Biochemist: The target is 7,8-dihydroneopterin aldolase from Staphylococcaceae: MDKIHINGIKTYAYHGAIQEERVLGQYFITDLVLHVDLTDASQTDDLTATVHYGEVYNLVEEIVKGEPVSLIERLAGKINAALFDRYDKIVEIETTITKPNPPIDGNYESVAITLHGKRESSWQ

The starting design is a 68-residue minibinder: SKSAIERKARRQEKVIKKHFLAKKKRAMGLSADDNSDKELNAKLRAEFEKTLQRYIASVERMYRERNQ

Folding the sequences together gives this model.
């Protein structure tokens, strides 16, 4: 399956389980892999045959700037759900959320999670 | 000496302080760039420092509890 990569979406937001994280905030980095069939777009140069990555950026920004949550896994879940709801062409998503300043006593640069989502099948 | 948690928080201090001050000023109906009230600015910077120290203490306490 063809893929669209949107990397390094940097959004200042207030997610976290620690109260002071919710007051101080930090940058969160979102990386996306969107599984989309790009054959028609590659052959026709038609903007409607793909997923507009500028619109995806704006939707992710809106979600990350929205209501704070405790877990970055929950944030990734909200992103996956919104993207599936908005873009029928997306069949699979990998959403990675990175906290570049994690509350860990240790020699780590960052922590991240990747949430893998598949579009709900009509075959139920 | 300072903990790894404090050193890491202090590396990001300038970015976090900028957003903290901007958010506080916007809540007061001020532009984020409005620095005309020096007494207000001093109070907000002191509040930021206190909040950052509470953050560091909270993370240190949480780490200590998980290592017991």
């Amino acid at each position: 399956m063809d893929k669209i990569h949107i990397n390094g979406i940097k959004t200042y937001a207030y997610h976290g389980a620690i109260q002071e994280e919710r007051v101080l905030g930090q940058y969160f980095i979102t990386d996306l892999v969107l599984h989309v069939d790009l054959t028609d777009a590659s052959q026709t140069d038609d903007l409607t045959a793909t997923v507009h990555y500028g619109e995806v950026y704006n939707l992710v920004e809106e979600i990350v700037k929205g209501e704070p949550v405790s877990l970055i896994e929950r944030l990734a879940g909200k992103i996956n759900a919104a993207l599936f709801d908005r873009y029928d062409k997306i069949v699979e998503i990998e959403t990675t959320i990175t906290k570049p300043n994690p509350p860990i006593d240790g020699n780590y640069e960052s922590v991240a999670i990747t949430l893998h989502g598949k579009r709900e099948s009509s075959w139920q | 000496s300072k903990s790894a948690i404090e050193r890491k928080a202090r590396r990001q201090e300038k970015v976090i302080k900028k957003h903290f001050l901007a958010k506080k000023k916007r809540a007061m109906g001020l532009s984020a760039d409005d620095n005309s009230d020096k007494e207000l600015n001093a109070k907000l910077r002191a509040e930021f420092e206190k909040t950052l120290q509470r953050y560091i203490a909270s993370v240190e306490r949480m780490y200590r509890e998980r290592n017991q």

How does it sit?

Structural biologist: Two binder helices form the interface. The first runs from the target loop around Asp105, past the target's strand residues Tyr27 and Tyr12, to its Tyr14. The second lies against the target helix carrying Glu20, Val23 and Leu24, then returns to that loop. All structures and binding effects here are computed rather than measured, with each outcome judged from a predicted interface.

Biochemist: I'm curious whether serine in place of binder Arg54 holds the target more firmly.

Structural biologist: Yes, the predicted hold is firmer. On the second helix, arginine only rests against target Glu20, while serine also hydrogen-bonds to it. A short hydroxyl side chain may simply meet that carboxylate better. This becomes the reference, the best design so far, from which each step starts.

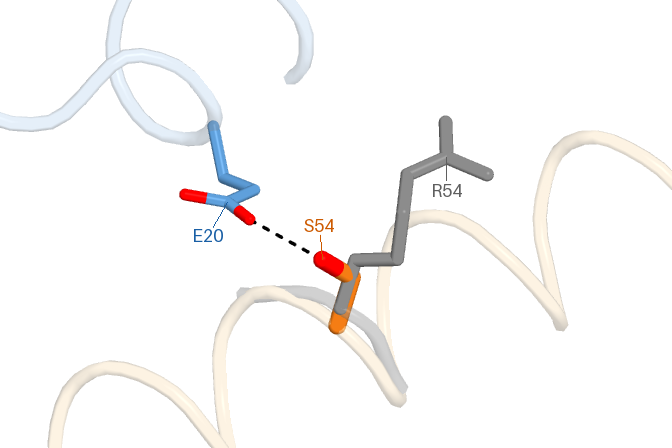
Serine (orange) in place of Arg54 (gray), beside target Glu20 (blue). These views use one predicted model apiece and draw its polar contacts as dashes; the text counts only contacts that most of the models share.

Biochemist: Do methionine, isoleucine and asparagine in place of Ile16, His19 and Tyr55 improve binding?

Structural biologist: No, it is predicted to be far worse. In the reference, Ile16 meets target Leu24, His19 meets target Tyr12 and Tyr27, and Tyr55 spans target Glu20, Leu24 and Pro103. The variant cannot be placed reliably, so its contacts offer no explanation.

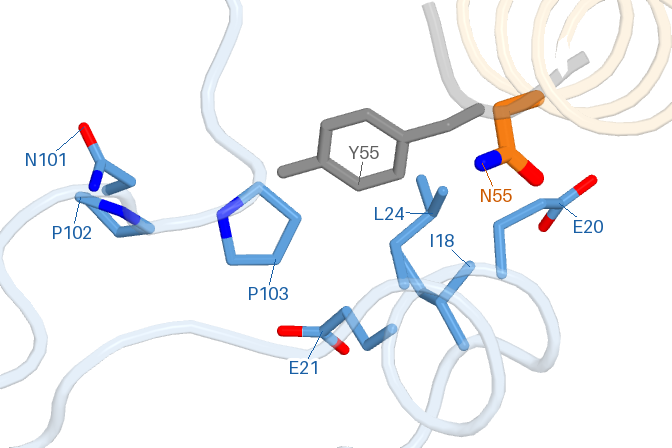
Asparagine in place of Tyr55, overlaid on the reference pose near target Glu20, Leu24 and Pro103.

Biochemist: True or false: lysine in place of Val59 loosens binding.

Structural biologist: True, by a large computed margin. Valine nestles against target Pro103, Ile104 and Asp105. Lysine keeps only Pro103, adding a hydrogen bond to the target's Pro102 backbone. Binder Arg11 gains a salt bridge to target Glu109, but binder Ile5 loses its packing against target Asp105. A long, charged side chain probably fits this loop poorly.

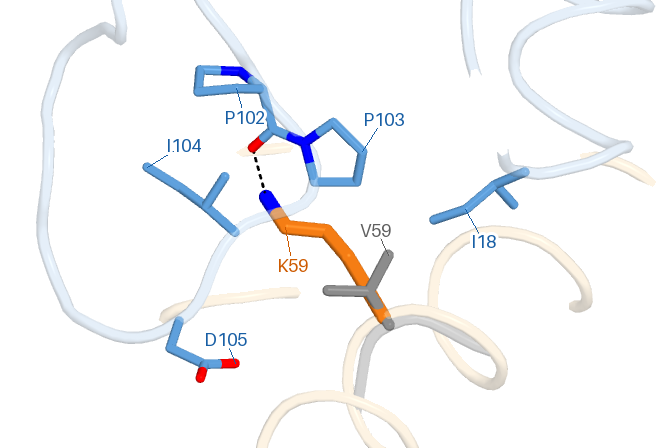
Lysine in place of Val59, beside target Pro102 through Asp105.

Biochemist: With methionine, tryptophan and threonine in place of His19, Thr51 and Tyr55, is it a stronger binder?

Structural biologist: No, it is expected to be far weaker. Thr51 normally lies against target Val23 and Leu24, where tryptophan might be crowded. But two interface rings also disappear, and no dependable pose emerges to show what matters.

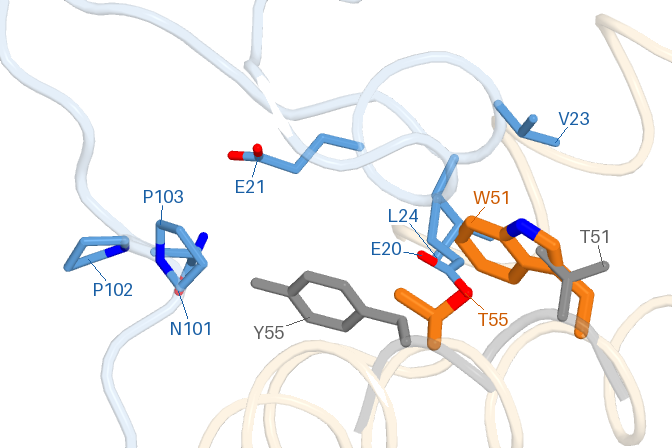
Threonine and tryptophan in place of Tyr55 and Thr51, overlaid on the reference pose near target Val23, Leu24 and Pro103.

Biochemist: How would isoleucine in place of Tyr55 alone change engagement?

Structural biologist: It greatly weakens modelled engagement. Isoleucine reaches target Glu20, Val23 and Leu24 but misses Pro103. Binder Phe20 and Phe48 lose contacts with the target helix, and binder Lys8 loses its hydrogen bond to the target's Tyr108 backbone. Tyrosine's length seems to bridge helix and loop.

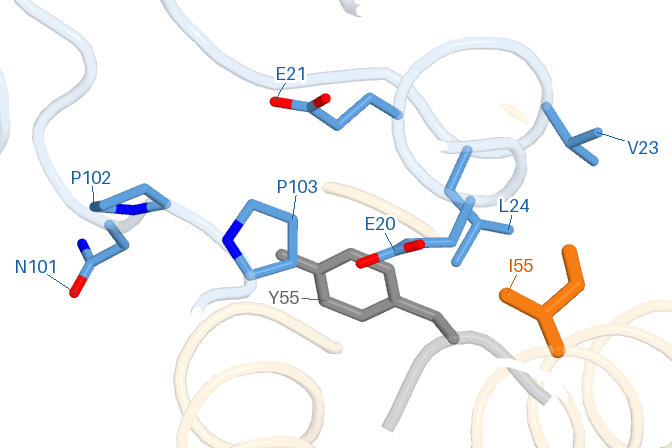
Isoleucine in place of Tyr55, with target Glu20, Val23, Leu24 and Pro103.

Biochemist: What is the net effect of tyrosine in place of Lys23?

Structural biologist: A large predicted loss. This first-helix lysine lies against target Tyr14. A rigid ring may not fit where a flexible chain does, though the variant's placement is too uncertain to tell.

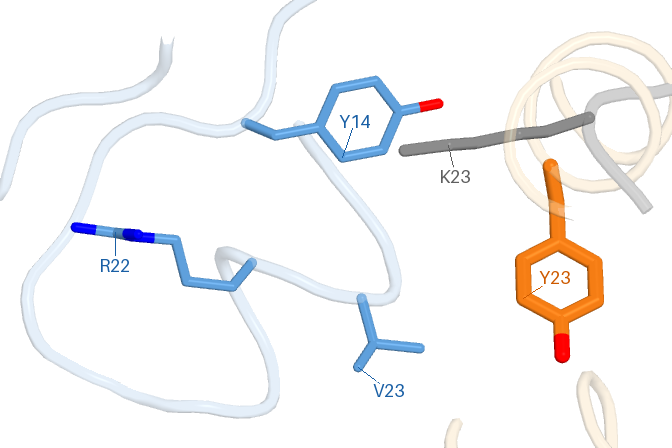
Tyrosine in place of Lys23, with target Tyr14, Arg22 and Val23.

Biochemist: I wonder whether alanine in place of Lys23 gives a firmer hold.

Structural biologist: No, the predicted hold is less firm. Alanine makes no lasting target contact, although binder Tyr55 picks up target Ile18. A methyl group is presumably too short to cover target Tyr14.

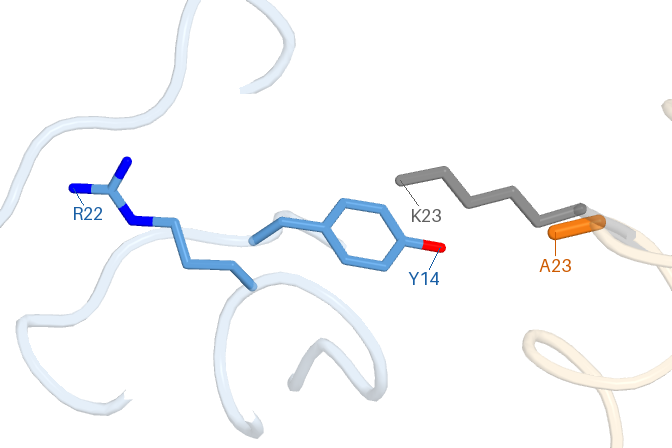
Alanine in place of Lys23, with target Tyr14 and Arg22.

Biochemist: Does valine in place of Tyr55 make it bind better?

Structural biologist: No, computed binding is far worse. Valine keeps target Glu20 and Leu24 but, like isoleucine, misses Pro103. Binder Phe20 and Thr51 lose target Val23, and binder Phe48 loses target Leu24. Hydrophobicity apparently cannot replace the ring's reach.

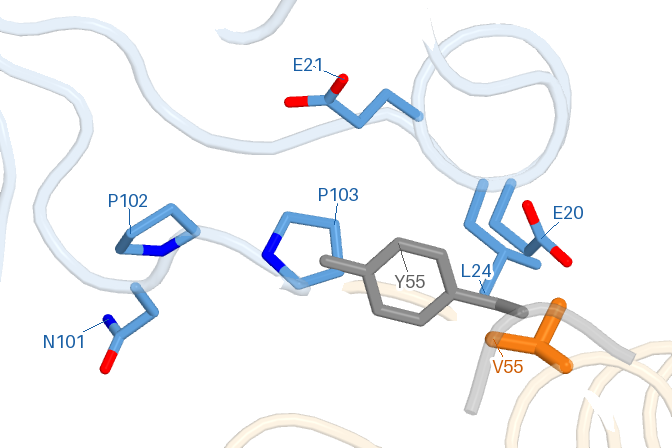
Valine in place of Tyr55, with target Glu20, Leu24 and Pro103.

Biochemist: True or false: phenylalanine, tyrosine and valine in place of His19, Lys23 and Thr51 loosen binding.

Structural biologist: True, predicted binding is far looser, with no trustworthy pose. The original residues cover the target's Tyr12, Tyr27, Tyr14, Val23 and Leu24. Tyrosine at 23 fares badly alone, so this step says little about the other substitutions.

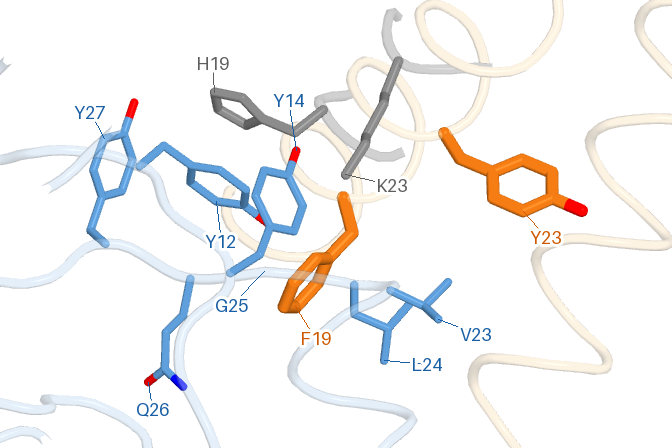
Phenylalanine and tyrosine in place of His19 and Lys23, overlaid on the reference pose near target Tyr12, Tyr14 and Tyr27.

Biochemist: With tyrosine, leucine and threonine in place of Ala4, Lys8 and Val59, is it a stronger binder?

Structural biologist: No, it is modelled as far weaker. Tyr4 hydrogen-bonds to the target's Tyr108 backbone but lacks alanine's backbone bond to target Asp105. Leu8 trades lysine's hydrogen bond for contact with target Asn101, and Thr59 keeps only target Pro103. A poorer fit to the loop is plausible, but no single substitution can be blamed.

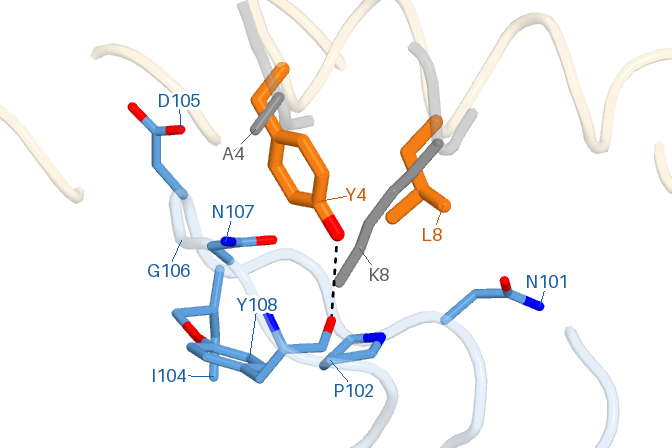
Tyrosine and leucine in place of Ala4 and Lys8, with target Asn101, Asp105, Gly106 and Tyr108.

Biochemist: How would valine, tryptophan and arginine in place of Leu52, Val59 and Met62 change engagement?

Structural biologist: Predicted engagement weakens sharply. Position 52 loses a glancing contact with target Leu24, and Trp59 only grazes target Asp105. Arg62 exchanges contact with target Ile18 for a salt bridge to target Glu20. Despite gains elsewhere, binder Ile5, Phe20 and Phe48 lose packing. Tryptophan may be too bulky, though it is not isolated here.

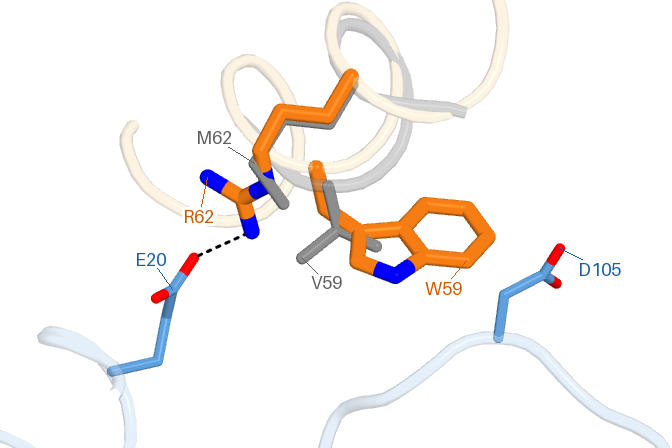
Tryptophan and arginine in place of Val59 and Met62, with the reference overlaid on the new pose near target Glu20 and Asp105.

Biochemist: What is the net effect of alanine, threonine and asparagine in place of Arg7, Lys8 and Ser58?

Structural biologist: A computed loss. Alanine drops a faint contact with target Asn107, while Asn58 preserves the hydrogen bond to target Glu20. Thr8 leans on target Asn101 instead of bonding to the target's Tyr108 backbone. Binder Arg11 takes up that backbone and target Glu109, but binder Tyr55 leaves target Leu24. These mixed changes identify no clear cause.

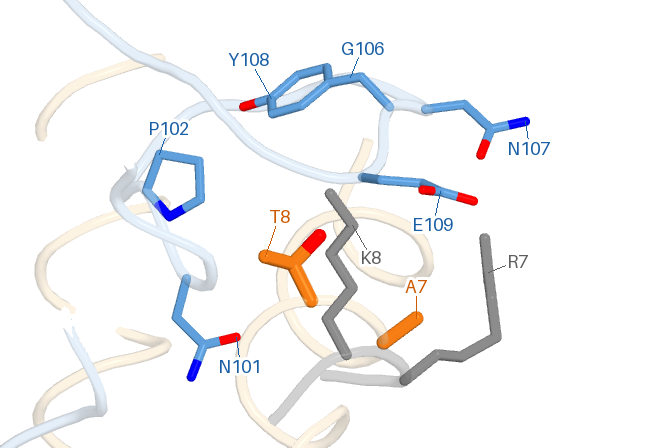
Threonine and alanine in place of Lys8 and Arg7, with target Asn101, Asn107 and Tyr108.

Biochemist: I'm curious whether glutamate in place of Lys8, with methionines in place of Gln12 and Val59, holds more firmly.

Structural biologist: No, the expected hold is far less firm. Glu8 touches target Pro103 instead of bonding to target Tyr108, Met12 loses target Asn101, and Met59 merely brushes target Ile18. Binder Tyr55 loses target Pro103, and binder Ser58 its bond to target Glu20. Glutamate cannot donate lysine's hydrogen bond, which may contribute.

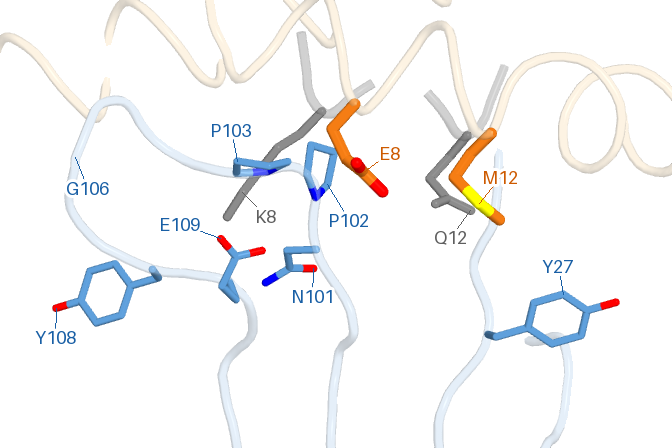
Glutamate and methionine in place of Lys8 and Gln12, with target Asn101, Pro103 and Tyr108.

Biochemist: Does asparagine in place of Phe48 improve binding?

Structural biologist: No, it is predicted to be far worse. Phenylalanine covers target Leu24, which the smaller, polar asparagine scarcely reaches. The binder shifts, losing Lys8's bond to target Tyr108 and Met62's contact with target Ile18. The ring probably helps seat both helices.

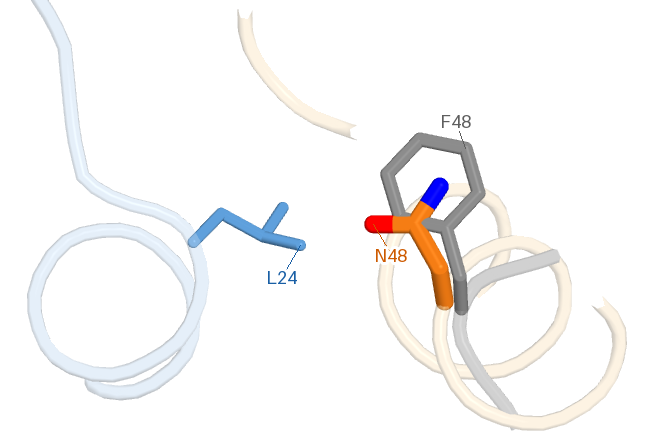
Asparagine in place of Phe48, beside target Leu24.

Biochemist: True or false: threonine in place of Lys23 loosens binding.

Structural biologist: True, modelled binding is looser. Threonine only skims target Tyr14, again suggesting that length matters. Binder Arg11 and Tyr55 gain contacts, but binder Gln12 and Thr51 lose target Asn101 and Val23, respectively.

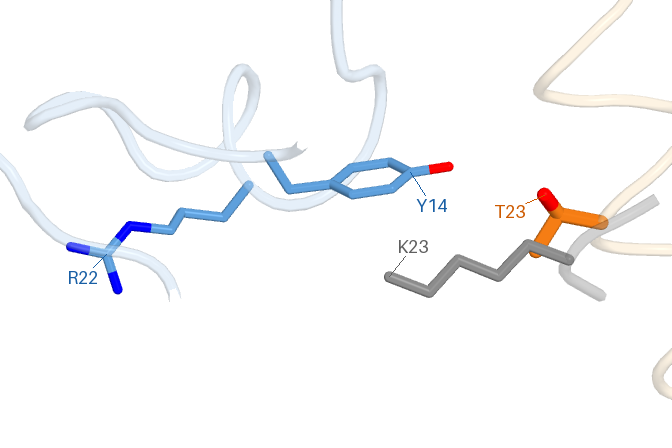
Threonine in place of Lys23, with target Tyr14 and Arg22.

Biochemist: With methionine in place of Ile5, is it a stronger binder?

Structural biologist: Yes, it is predicted to be stronger. Methionine keeps the packing and backbone hydrogen bond with target Asp105 and extends to target Pro103 and Ile104, perhaps because its unbranched chain reaches further. Binder Tyr55 also gains target Ile18 and Glu21. This becomes the reference.

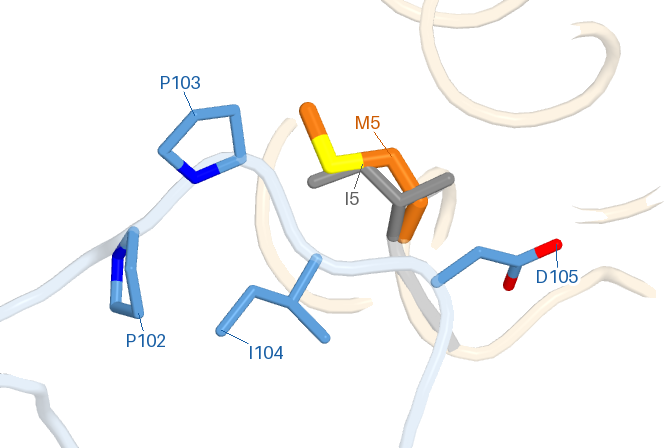
Methionine in place of Ile5, with target Pro102 through Asp105.

Biochemist: How would isoleucine, tyrosine and valine in place of Met5, Ile16 and Thr51 change engagement?

Structural biologist: They strengthen computed engagement, giving a new reference. Ile5 keeps target Ile104 and Asp105 but gives up Pro103. Tyr16 still meets target Leu24, and Val51 target Val23 and Leu24. Binder Val15 gains target Tyr12, while binder Tyr55 loses target Ile18 and Glu21. A broader ring and a methyl replacing a hydroxyl may suit the hydrophobic patch, but neither substitution can take sole credit.

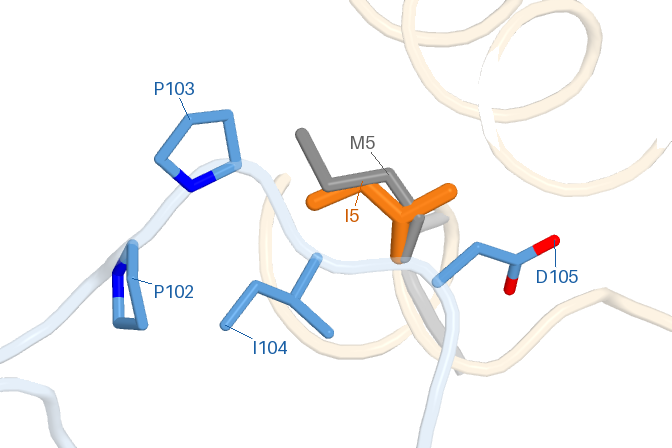
Isoleucine in place of Met5, with target Pro102 through Asp105.

Biochemist: Which design is best overall?

Structural biologist: That one, predicted to be far better than the start. It carries Tyr16, Val51 and Ser54, with isoleucine back at position 5: SKSAIERKARRQEKVYKKHFLAKKKRAMGLSADDNSDKELNAKLRAEFEKVLQSYIASVERMYRERNQ

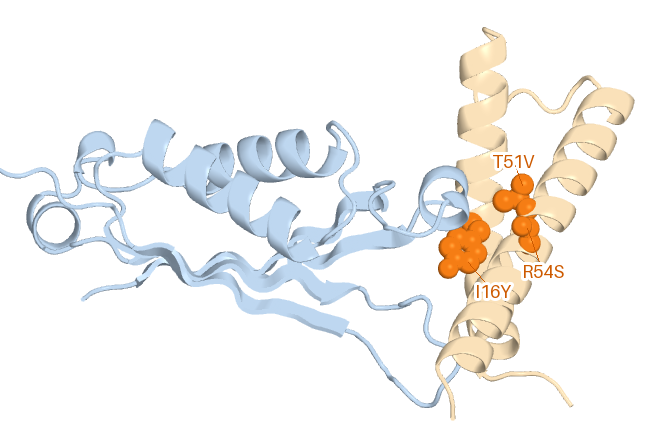
The final complex, with the target pale blue, the binder pale orange and the side chains that differ from the start as orange spheres.

Biochemist: What does this target want from a binder?

Structural biologist: The predictions favor hydrophobic cover for target Val23 and Leu24, supplied by binder Phe20, Phe48 and the Tyr16 and Val51 pair, with Tyr55 reaching across to target Pro103. Beside target Glu20, they favor small hydrogen-bonding residues such as Ser54 and Ser58. The target loop around Asp105 appears to prefer compact, nonpolar Val59, methionine or isoleucine at 5, and a donor such as Lys8, though that lysine is never varied alone. Target Tyr14 is best served by long, flexible Lys23. The predictions argue against shortening Tyr55, putting a small polar residue at 48, placing short side chains or tyrosine at 23, and adding charge or, less certainly, bulk at 59.